# An antibody Fv against a sulfurtransferase

The target is a sulfurtransferase from Actinomycetota, possibly a single domain of it.

Target sequence: MVTPAEEQPETITVDAWLTGARASLDRVQPQDLAQEIADGAIVIDTRDSADREAEGALPGAVIVTRNVLEWRMSPSSPTRLEGITADSRVIIVCNDGFSSSIAAAGLHDLGLPRATDLVGGYRAWRAAGN

Starting Fv, with heavy chain (HC) and light chain (LC) each numbered sequentially: VH: EVQLVQSGAEVKKPGSSVKVSCKASGGNVSGSQISWVRQAPGQGLEWMGAIFLLNGKTNYAQKFQGRVTITADESTSTAYMELSSLRSEDTAVYYCARRTRHSPFLRYWGQGTLVTVSS VL: NFMLTQPHSVSESPGKTVTISCTRSSGSDEPLVVQWYQQRPGSAPTTVIYENSKRPSGVPDRFSGSIDSSSNSASLTISGLKTEDEADYYCQSVNTDTRNFIFGGGTKLTVL

Structure prediction before any mutation:
């Protein structure tokens, strides 16, 4: 009983989408973020200004809000950030580490195969004593 | 049409190695991860590891770490699984299975390759 | 890695309903996302349920899947059992910390 499921347009649940994305990511734990930065990682804070003002900044991060992320990160985009290349280690950060997983996996398709995200997001990083 | 075609059955002596191939065709192959899953006679399915065809990134189950090597040739869309230091317990059918990187679903399976390890 | 625990075997008569359980061991906060594969003797596995409850095209609607997050478990239900349903059934999920694909031990379904 082999099905032609590939040939049918099917939707995916958000939980399955997240699970599949994370199966493709070597995600960074909060305690490892400092070492990643020391090794040359570029941390991207996707939180909007209200969240940063209310909960605090992520020191040294480049701010790129979620709504423009793909255009600022894609090497083919005329609005791309300077210095981003296919070899860049990019660590995407959101509040809780959910949307960042989707975003990071999507950046693989845009030519950033080393992109990943921060487990638990900004809130887990801060809770770990940062 | 998506297909995974594996190399033929093999008979091996203990202590040797085996290399099984899995050629992927159809669909968007470049976004695929190929997993290797084995099944000993009368036993369950056991995931061994996987490789992304585009960049060659691998991930191995701890049980097989040090004995399994998974490689890929992107130009031919072919993944390979090599298992070294074979023992009789490695007698099994070896399957490859394919997912896209955005799905947790091993959607497509190869036909299986029987590897028999006997003295 | 977590474990997925299935009963070793289940049996039931033609026309009846069977449910096969799959319980993920404790310690994971991540959503439970489960696939179910059918394997007939001598054949490669084929998918009967993916993403907890979806059927691929061509799978009869007497196959259904569900999860219960409170008990950390998934179920495959086969109603109107036919002798052709006699097979081994495996659940599968992903451990996103290790990126490993985890299979349950398998359940042999016998249709008497």
């Amino acid at each position: 009983m082999v099905t032609p499921a590939e040939e049918q347009p099917e939707t995916i649940t958000v939980d399955a989408w997240l699970t599949g994305a994370r199966a493709s990511l070597d995600r960074v734990q909060p305690q490892d973020l400092a070492q990643e930065i020391a090794d040359g990682a570029i941390v991207i804070d996707t939180r909007d200004s209200a969240d940063r003002e209310a909960e605090g900044a992520l020191p040294g991060a480049v701010i790129v809000t979620r709504n423009v992320l793909e255009w600022r990160m894609s090497p083919s985009s005329p609005t791309r950030l300077e210095g981003i290349t296919a070899d860049s280690r990019v660590i995407i950060v959101c509040n809780d580490g959910f949307s960042s997983s989707i975003a990071a996996a999507g950046l693989h398709d845009l030519g950033l195969p080393r992109a990943t995200d921060l487990v638990g997001g900004y809130r887990a990083w801060r809770a770990a004593g940062n | 049409e998506v297909q995974l075609v594996q190399s033929g059955a093999e008979v091996k002596k203990p202590g040797s190695s085996v290399k099984v191939s899995c050629k992927a065709s159809g669909g968007n192959v470049s976004g695929s991860q190929i997993s290797w899953v084995r099944q000993a006679p009368g036993q369950g399915l056991e995931w061994m590891g996987a490789i992304f065809l585009l960049n060659g990134k691998t991930n191995y189950a701890q049980k097989f770490q040090g004995r399994v090597t998974i490689t890929a040739d992107e130009s031919t869309s072919t993944a390979y699984m090599e298992l070294s230091s074979l023992r009789s317990e490695d007698t099994a059918v070896y399957y490859c299975a394919r997912r896209t990187r955005h799905s947790p679903f091993l959607r497509y399976w190869g036909q299986g390759t029987l590897v028999t390890v006997s003295s | 890695n977590f474990m997925l625990t299935q009963p070793h075997s289940v049996s039931e008569s033609p026309g009846k309903t069977v449910t096969i359980s799959c319980t993920r061991s404790s310690g994971s906060d991540e959503p439970l996302v489960v696939q179910w594969y059918q394997q007939r003797p001598g054949s490669a596995p084929t998918t009967v349920i993916y993403e907890n409850s979806k059927r691929p095209s061509g799978v009869p609607d007497r196959f259904s899947g569900s999860i219960d997050s409170s008990s950390n478990s998934a179920s495959l239900t086969i109603s109107g059992l036919k002798t052709e349903d006699e097979a081994d059934y495996y659940c599968q999920s992903v451990n996103t910390d290790t990126r490993n694909f985890i299979f349950g031990g398998g359940t042999k379904l016998t249709v008497l």

Every structure and outcome here is a computed prediction, not a laboratory measurement.

## HC CDR3 and the target's helices

We begin with HC His102, which hydrogen-bonds to the target's Asp109. Is the HC H102F variant predicted to be a stronger or weaker binder than the starting design?

Stronger, by a wide margin, and it becomes our baseline. The phenyl ring gives up the hydrogen bond and settles against the target's Trp17, Ala21, Ile102, Ala105 and Gly106, while HC Arg101 also picks up Ala105. These helical residues form a largely nonpolar patch, and covering it is probably worth more than the polar contact.

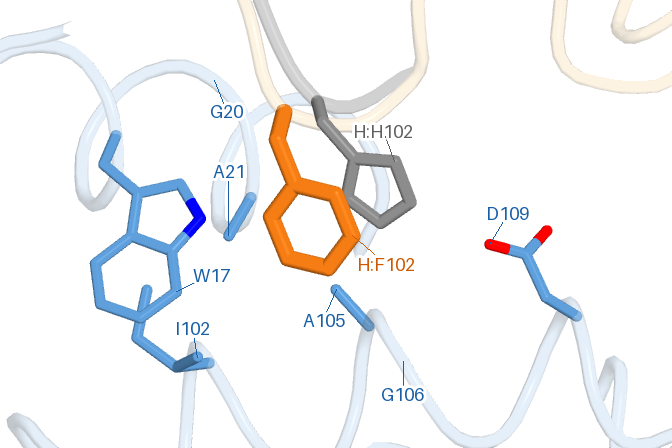
HC H102F, with the old side chain in gray, the new one in orange and target residues, including Trp17, Ile102 and Asp109, in blue. Each close-up shows one of several predicted models, with close polar atoms joined by dashes; a bond that most other predictions lack is treated as absent in the text.

With HC Phe102 spread across that patch, the next round tries HC F102P. How would you describe the predicted consequence for binding?

Decline. Proline reaches only the target's Ile12 and Trp17, and HC Arg101 loses its hold on Ser24 and His108. HC Leu54, Asn55 and Lys57 gain target contacts, but these apparently cannot make up for a ring too small to cover the patch.

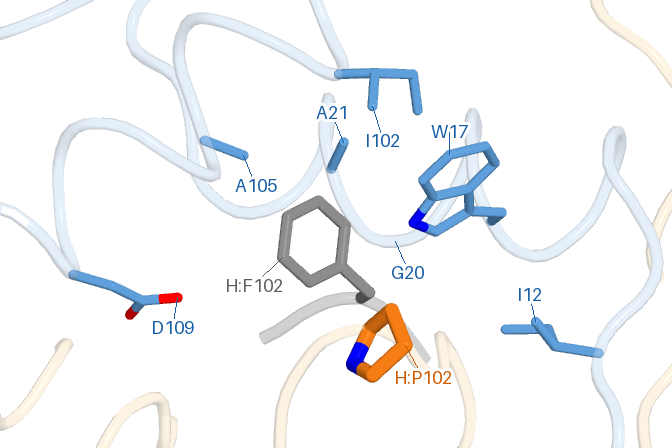
HC F102P beside target residues including Ile12, Trp17 and Ala21.

Suppose the same phenylalanine, lying against Trp17 and its neighbors, becomes asparagine. Does HC F102N leave the target bound more firmly in the prediction than the baseline does?

No, far less firmly. Asparagine touches only Ala21, and HC Arg101 loses its backbone hydrogen bond to Ser24 and its contact with Ala105. A short polar amide seems to offer this surface neither the size nor the chemistry it needs.

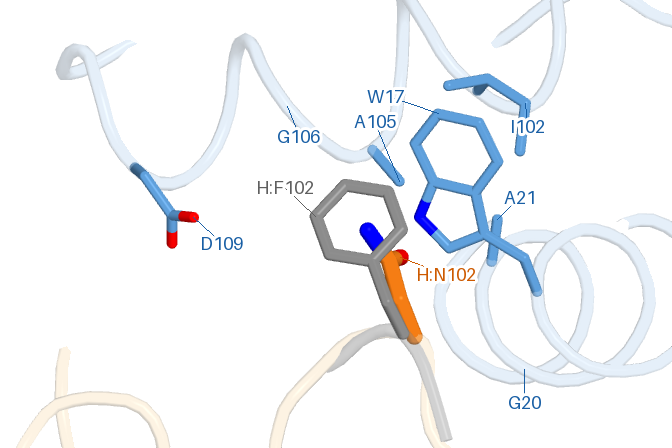
HC F102N with the target's Trp17, Ala21, Ile102 and Ala105.

Now we pair HC F102R, at the same patch, with LC R99E, whose arginine rests on the target's Ala23, Leu25 and Asp26. Does the pair leave predicted affinity intact?

No, it drops, so HC Phe102 stays. HC Arg102 touches only Ile12. LC Glu99 keeps Ala23 and hydrogen-bonds to the backbone of Leu25 and Asp26, while the bonds around Ser24 rearrange. Leaving the nonpolar patch uncovered is a likely cost, though we cannot separate the two substitutions.

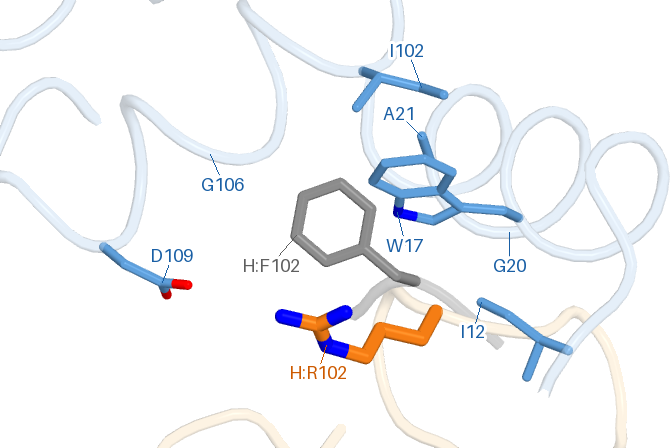
HC F102R near the target's Ile12, Trp17 and Asp109.

The heavy chain has its own Arg99, which hydrogen-bonds to the target's Ser24 and to the backbone of Gly20. Should we expect HC R99H to bind more strongly or more weakly than the baseline?

Much more weakly, by the prediction. The variant cannot be placed reliably on the target, so we have no new contacts to read. Histidine plausibly lacks the reach and the spread of donors that let arginine engage both sites.

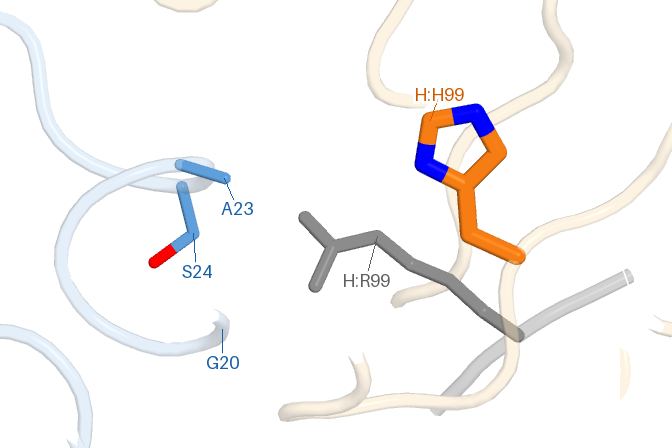
HC R99H with the target's Gly20, Ala23 and Ser24.

## HC CDR2 and the two CDR3 loops

HC Asn55 lies against the target's Pro113, while HC Thr100 makes no lasting contact. What verdict describes the predicted effect of HC N55H/T100N on binding?

Improvement, and both substitutions enter the baseline. HC His55 still lies against Pro113, and HC Asn100 has no steady partner on the target, so the contacts do not explain the gain. An imidazole may fit the proline ring better, or asparagine may influence the loop's shape, but neither can be credited alone.

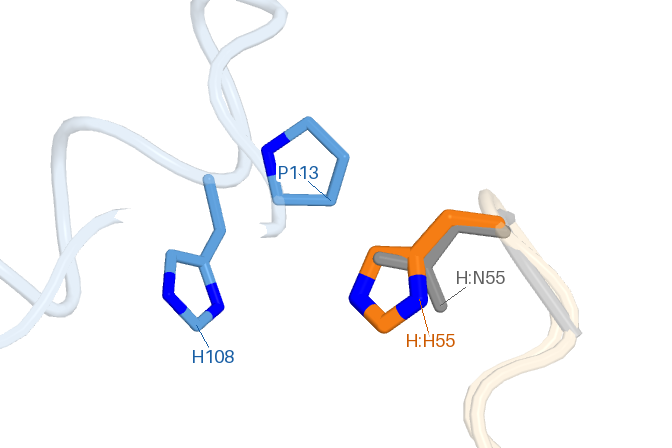
HC N55H next to the target's His108 and Pro113.

HC Pro104 sits on a target helix at Ala16, Thr19 and Gly20. Would you expect HC P104L to hold the target more firmly than the new baseline does?

No, the predicted hold is far weaker. Leucine keeps Thr19 and Gly20 but loses Ala16. Nearby, HC Arg99 lets go of Ser24, HC Phe102 of the target's Ile102, and LC Val94 of Thr19. Compact, rigid proline probably both fits this flat helix face and keeps its neighbors in position.

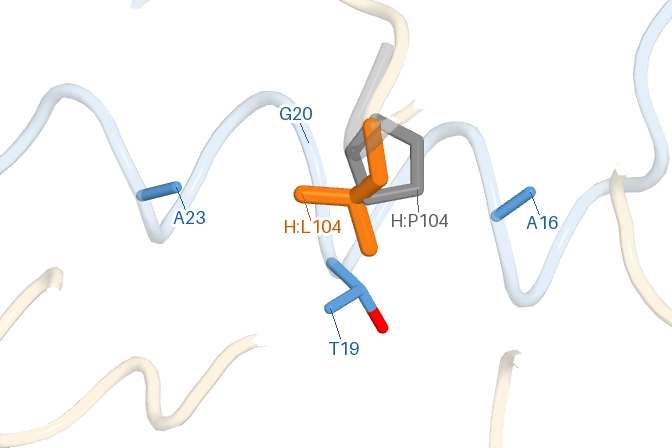
HC P104L over the target's Ala16, Thr19, Gly20 and Ala23.

LC Phe101 touches the target's Ala23, and LC F101Y adds a hydroxyl to its ring. Is predicted affinity left intact?

No, it falls sharply. Tyrosine makes no stable target contact, and HC Arg99 and HC Arg101 both lose hydrogen bonds to Ser24, although HC Phe52 now reaches Ala23. There may be no room or partner for the hydroxyl, forcing the surrounding loops to adjust.

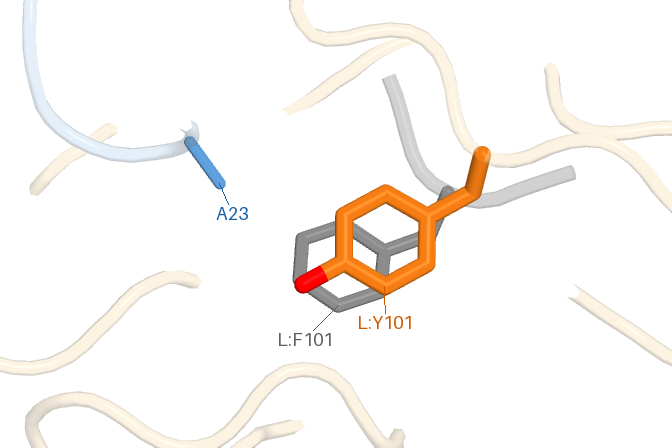
LC F101Y and the target's Ala23.

We return to LC Arg99, stretched along the target's Ala23, Leu25 and Asp26, and change it alone. Is LC R99W a stronger or weaker predicted binder than the baseline?

Far weaker. No dependable arrangement of the complex emerges, so any explanation is tentative. A broad, rigid indole may be unable to follow the surface as a flexible arginine does, and it removes a positive charge near Asp26.

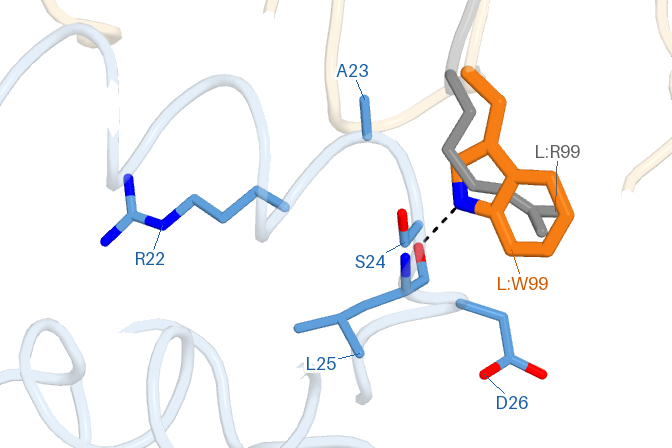
LC R99W with the target stretch from Arg22 to Asp26.

## The CDR2 loops and the CDR3 arginines

HC Leu54 grazes the target's His108 and Asp109, and LC Ser57 has no consistent contact. What is the predicted effect of HC L54N/LC S57T on binding?

None, or close to it, and the baseline stands. HC Asn54 only brushes Asp109, and LC Thr57 still finds no regular partner. Both positions seem too loosely engaged for these substitutions to matter much.

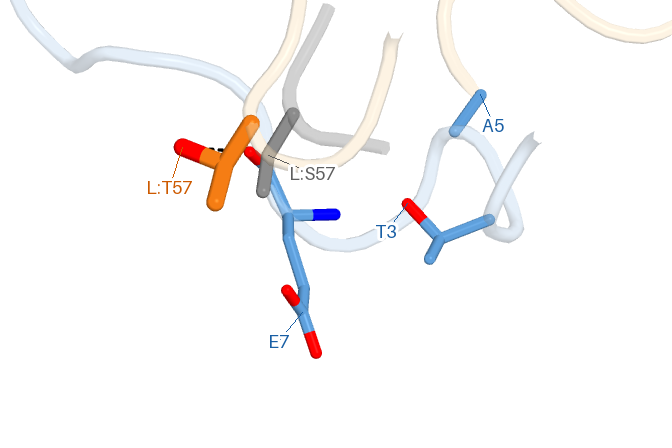
LC S57T with the target's Thr3, Ala5 and Glu7.

HC Arg107 leans on the target's Glu10 and forms a salt bridge with it. Does HC R107K leave the target more firmly bound in the prediction?

No, about as firmly, so we keep arginine. Lysine retains the charge but makes no persistent contact with the target. The salt bridge thus appears to contribute little, as often happens when water competes for charged groups.

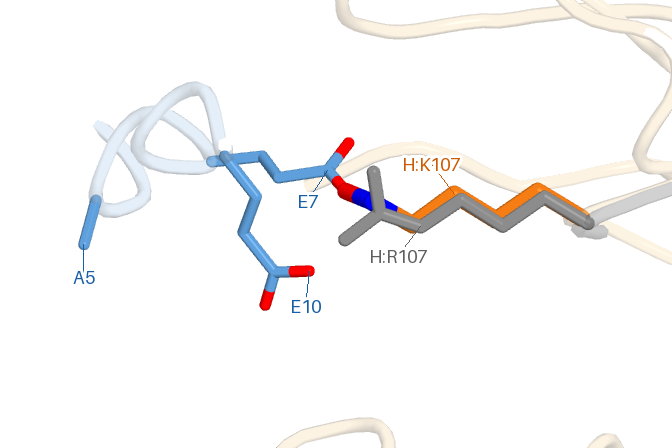
HC R107K with the target's Ala5, Glu7 and Glu10.

This round puts tyrosine in place of LC Arg99, against Ala23, Leu25 and Asp26. Does LC R99Y preserve the baseline's predicted affinity?

No, it drops steeply. Yet tyrosine touches the same target residues. Elsewhere, HC Arg99 gains Ala23 and HC Lys57 loses a hydrogen bond to the Pro113 backbone, which hardly explains so large a change. Losing the positive charge near Asp26 could matter, and would also fit the tryptophan and glutamate variants.

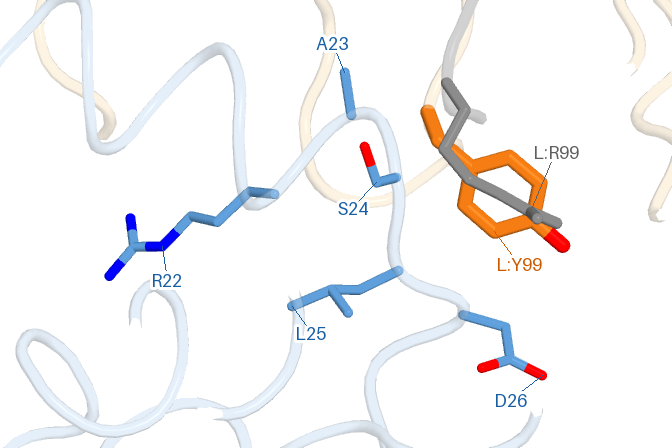
LC R99Y beside target residues including Ala23, Leu25 and Asp26.

Now combine that substitution with one at LC Val33, which contacts the target's Asp15 and Ala16. Is LC V33M/R99Y predicted to be stronger or weaker than the baseline?

Much weaker. The Fv shifts on the target, placing LC Met33 on Ala16 and Thr19, and LC Tyr99 on Thr19, Arg22 and Ala23. HC His55 trades Pro113 for His108, and HC Arg99 and HC Arg101 lose their bonds to Ser24. Since tyrosine alone is already costly, we learn only that methionine does not rescue it.

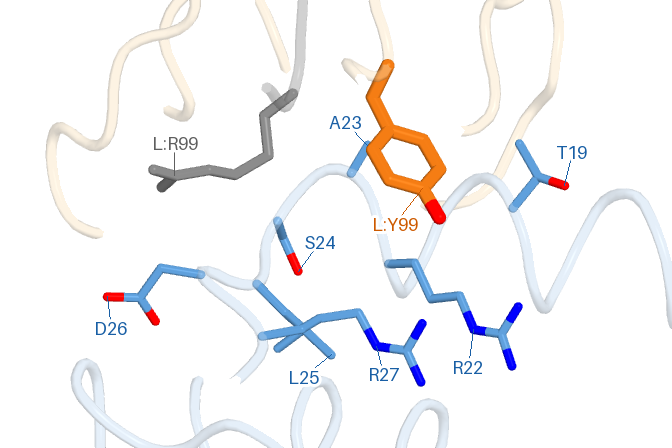
LC R99Y in the paired variant, with target residues including Thr19, Arg22 and Ala23.

HC Arg101 lies against the target's Ala105, His108 and Asp109, with a hydrogen bond to His108 and a salt bridge to Asp109. Its backbone also bonds to Ser24. Which word sums up the predicted binding consequence of HC R101I?

Decline. Isoleucine keeps the backbone bond and touches Ser24 and His108, but its side chain can make no polar contacts. Unlike the neighboring nonpolar patch, this site seems to reward a long, positively charged donor.

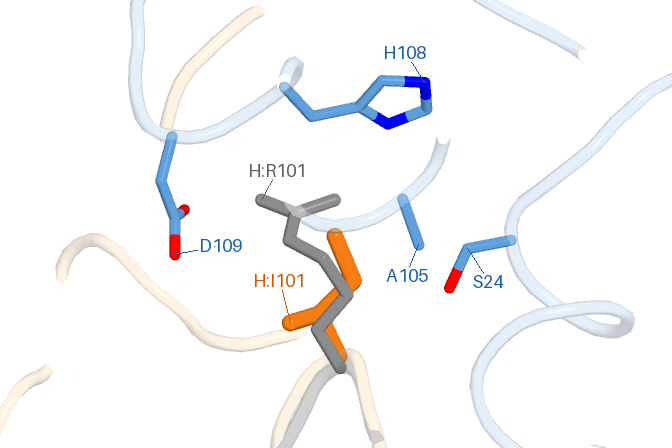
HC R101I with the target's Ser24, Ala105, His108 and Asp109.

## Around the target's Glu10 to Thr13 loop

LC Glu51 touches the target's Ile12 and Ala16, and hydrogen-bonds to both the backbone and side chain of Thr13. Do you expect LC E51D to bind the target more firmly than the baseline?

Yes, it is predicted to bind more firmly, and it becomes the baseline. Aspartate keeps the Thr13 bonds and nestles against Thr13 and Ala16. LC Tyr50 gains packing with Glu10 and Ile12 and a bond to the Thr11 backbone, while LC Lys54 loses its bond there and HC Arg101 its bond to Ser24. The shorter acid may let the target loop sit closer.

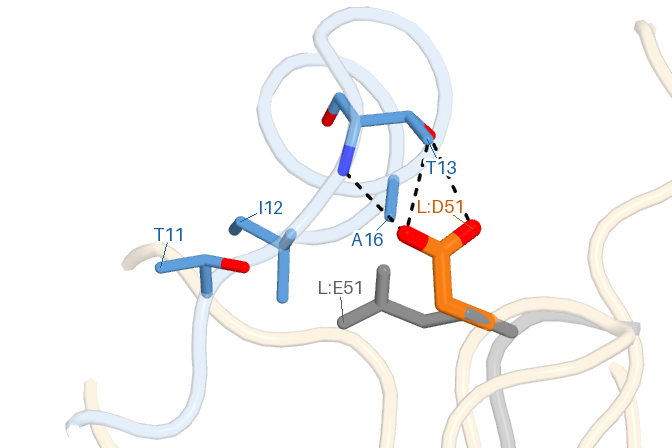
LC E51D with the target's Thr11, Ile12, Thr13 and Ala16.

HC Phe105 just skims the target's Glu10, while LC Lys54 now rests on Thr11 and Ile12. Does HC F105K/LC K54H leave predicted affinity intact?

Yes, it is about unchanged, and we carry neither forward. HC Lys105 forms a salt bridge with Glu10, but LC His54 makes only glancing contact with the loop, and LC Tyr50 loses its bond to Thr11. Gain and loss may cancel, or each may be small.

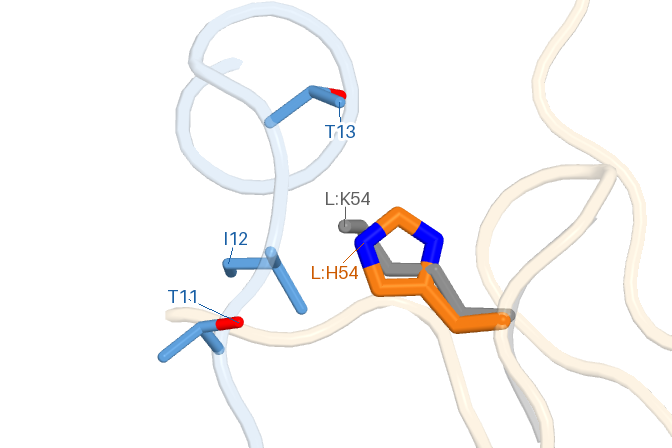
LC K54H alongside the target's Thr11, Ile12 and Thr13.

Consider two arginines together: HC Arg99, bonded to the target's Gly20 and Ser24, and HC Arg107, paired with Glu10. Is HC R99Y/R107F a stronger or weaker predicted binder than the baseline?

Weaker, and greatly so. HC Tyr99 scarcely reaches Ala23, HC Phe107 has no settled contact, and HC Arg101 comes away from Ala105 and His108. The earlier single substitutions suggest that losing HC Arg99 is the larger cost, though this round cannot apportion it.

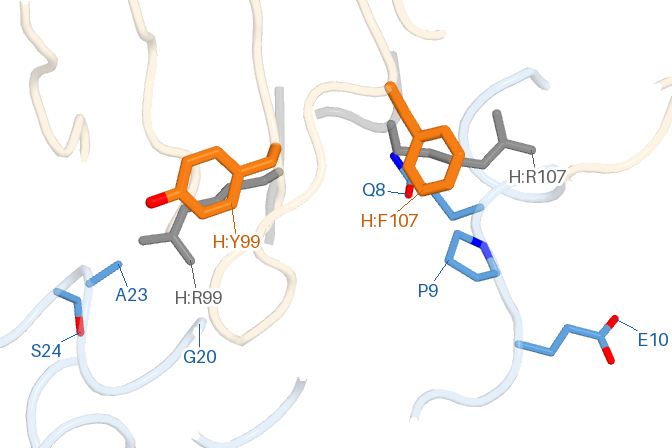
HC R99Y/R107F with target residues including Glu10, Gly20, Ala23 and Ser24.

## The interface as a whole

The best design of the series carries HC N55H/T100N/H102F and LC E51D. It is predicted to bind far better than the start, with a confidently modelled interface in which HC His55 also hydrogen-bonds to the His108 backbone.

Its sequence: VH: EVQLVQSGAEVKKPGSSVKVSCKASGGNVSGSQISWVRQAPGQGLEWMGAIFLLHGKTNYAQKFQGRVTITADESTSTAYMELSSLRSEDTAVYYCARRNRFSPFLRYWGQGTLVTVSS VL: NFMLTQPHSVSESPGKTVTISCTRSSGSDEPLVVQWYQQRPGSAPTTVIYDNSKRPSGVPDRFSGSIDSSSNSASLTISGLKTEDEADYYCQSVNTDTRNFIFGGGTKLTVL

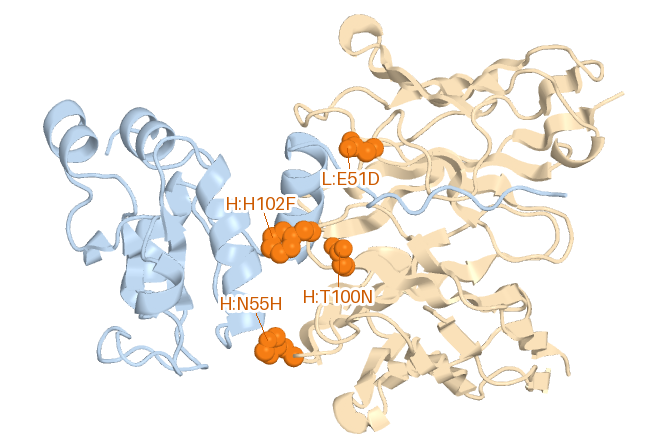
The whole final complex, with the target in pale blue, the binder in pale orange and side chains that differ from the start as orange spheres.

So what does this target want? The predictions favor an interface centered on HC CDR3: phenylalanine at HC 102 to cover the nonpolar patch around Trp17, arginine at HC 99 for Gly20 and Ser24, arginine at HC 101 for His108 and Asp109, and compact proline at HC 104 against the helix.

On the light chain, they favor a short acid at LC 51 for Thr13, arginine at LC 99 near Asp26, and phenylalanine at LC 101. HC His55 and HC Asn100 are supported only as a pair. HC 54, 105 and 107 and LC 54 and 57 appear to allow some variation.

The predictions argue against small or polar residues at HC 102, aromatic replacements for Arg99 in either chain, isoleucine at HC 101, and added bulk at HC 104 or LC 101, where even tyrosine's hydroxyl is costly.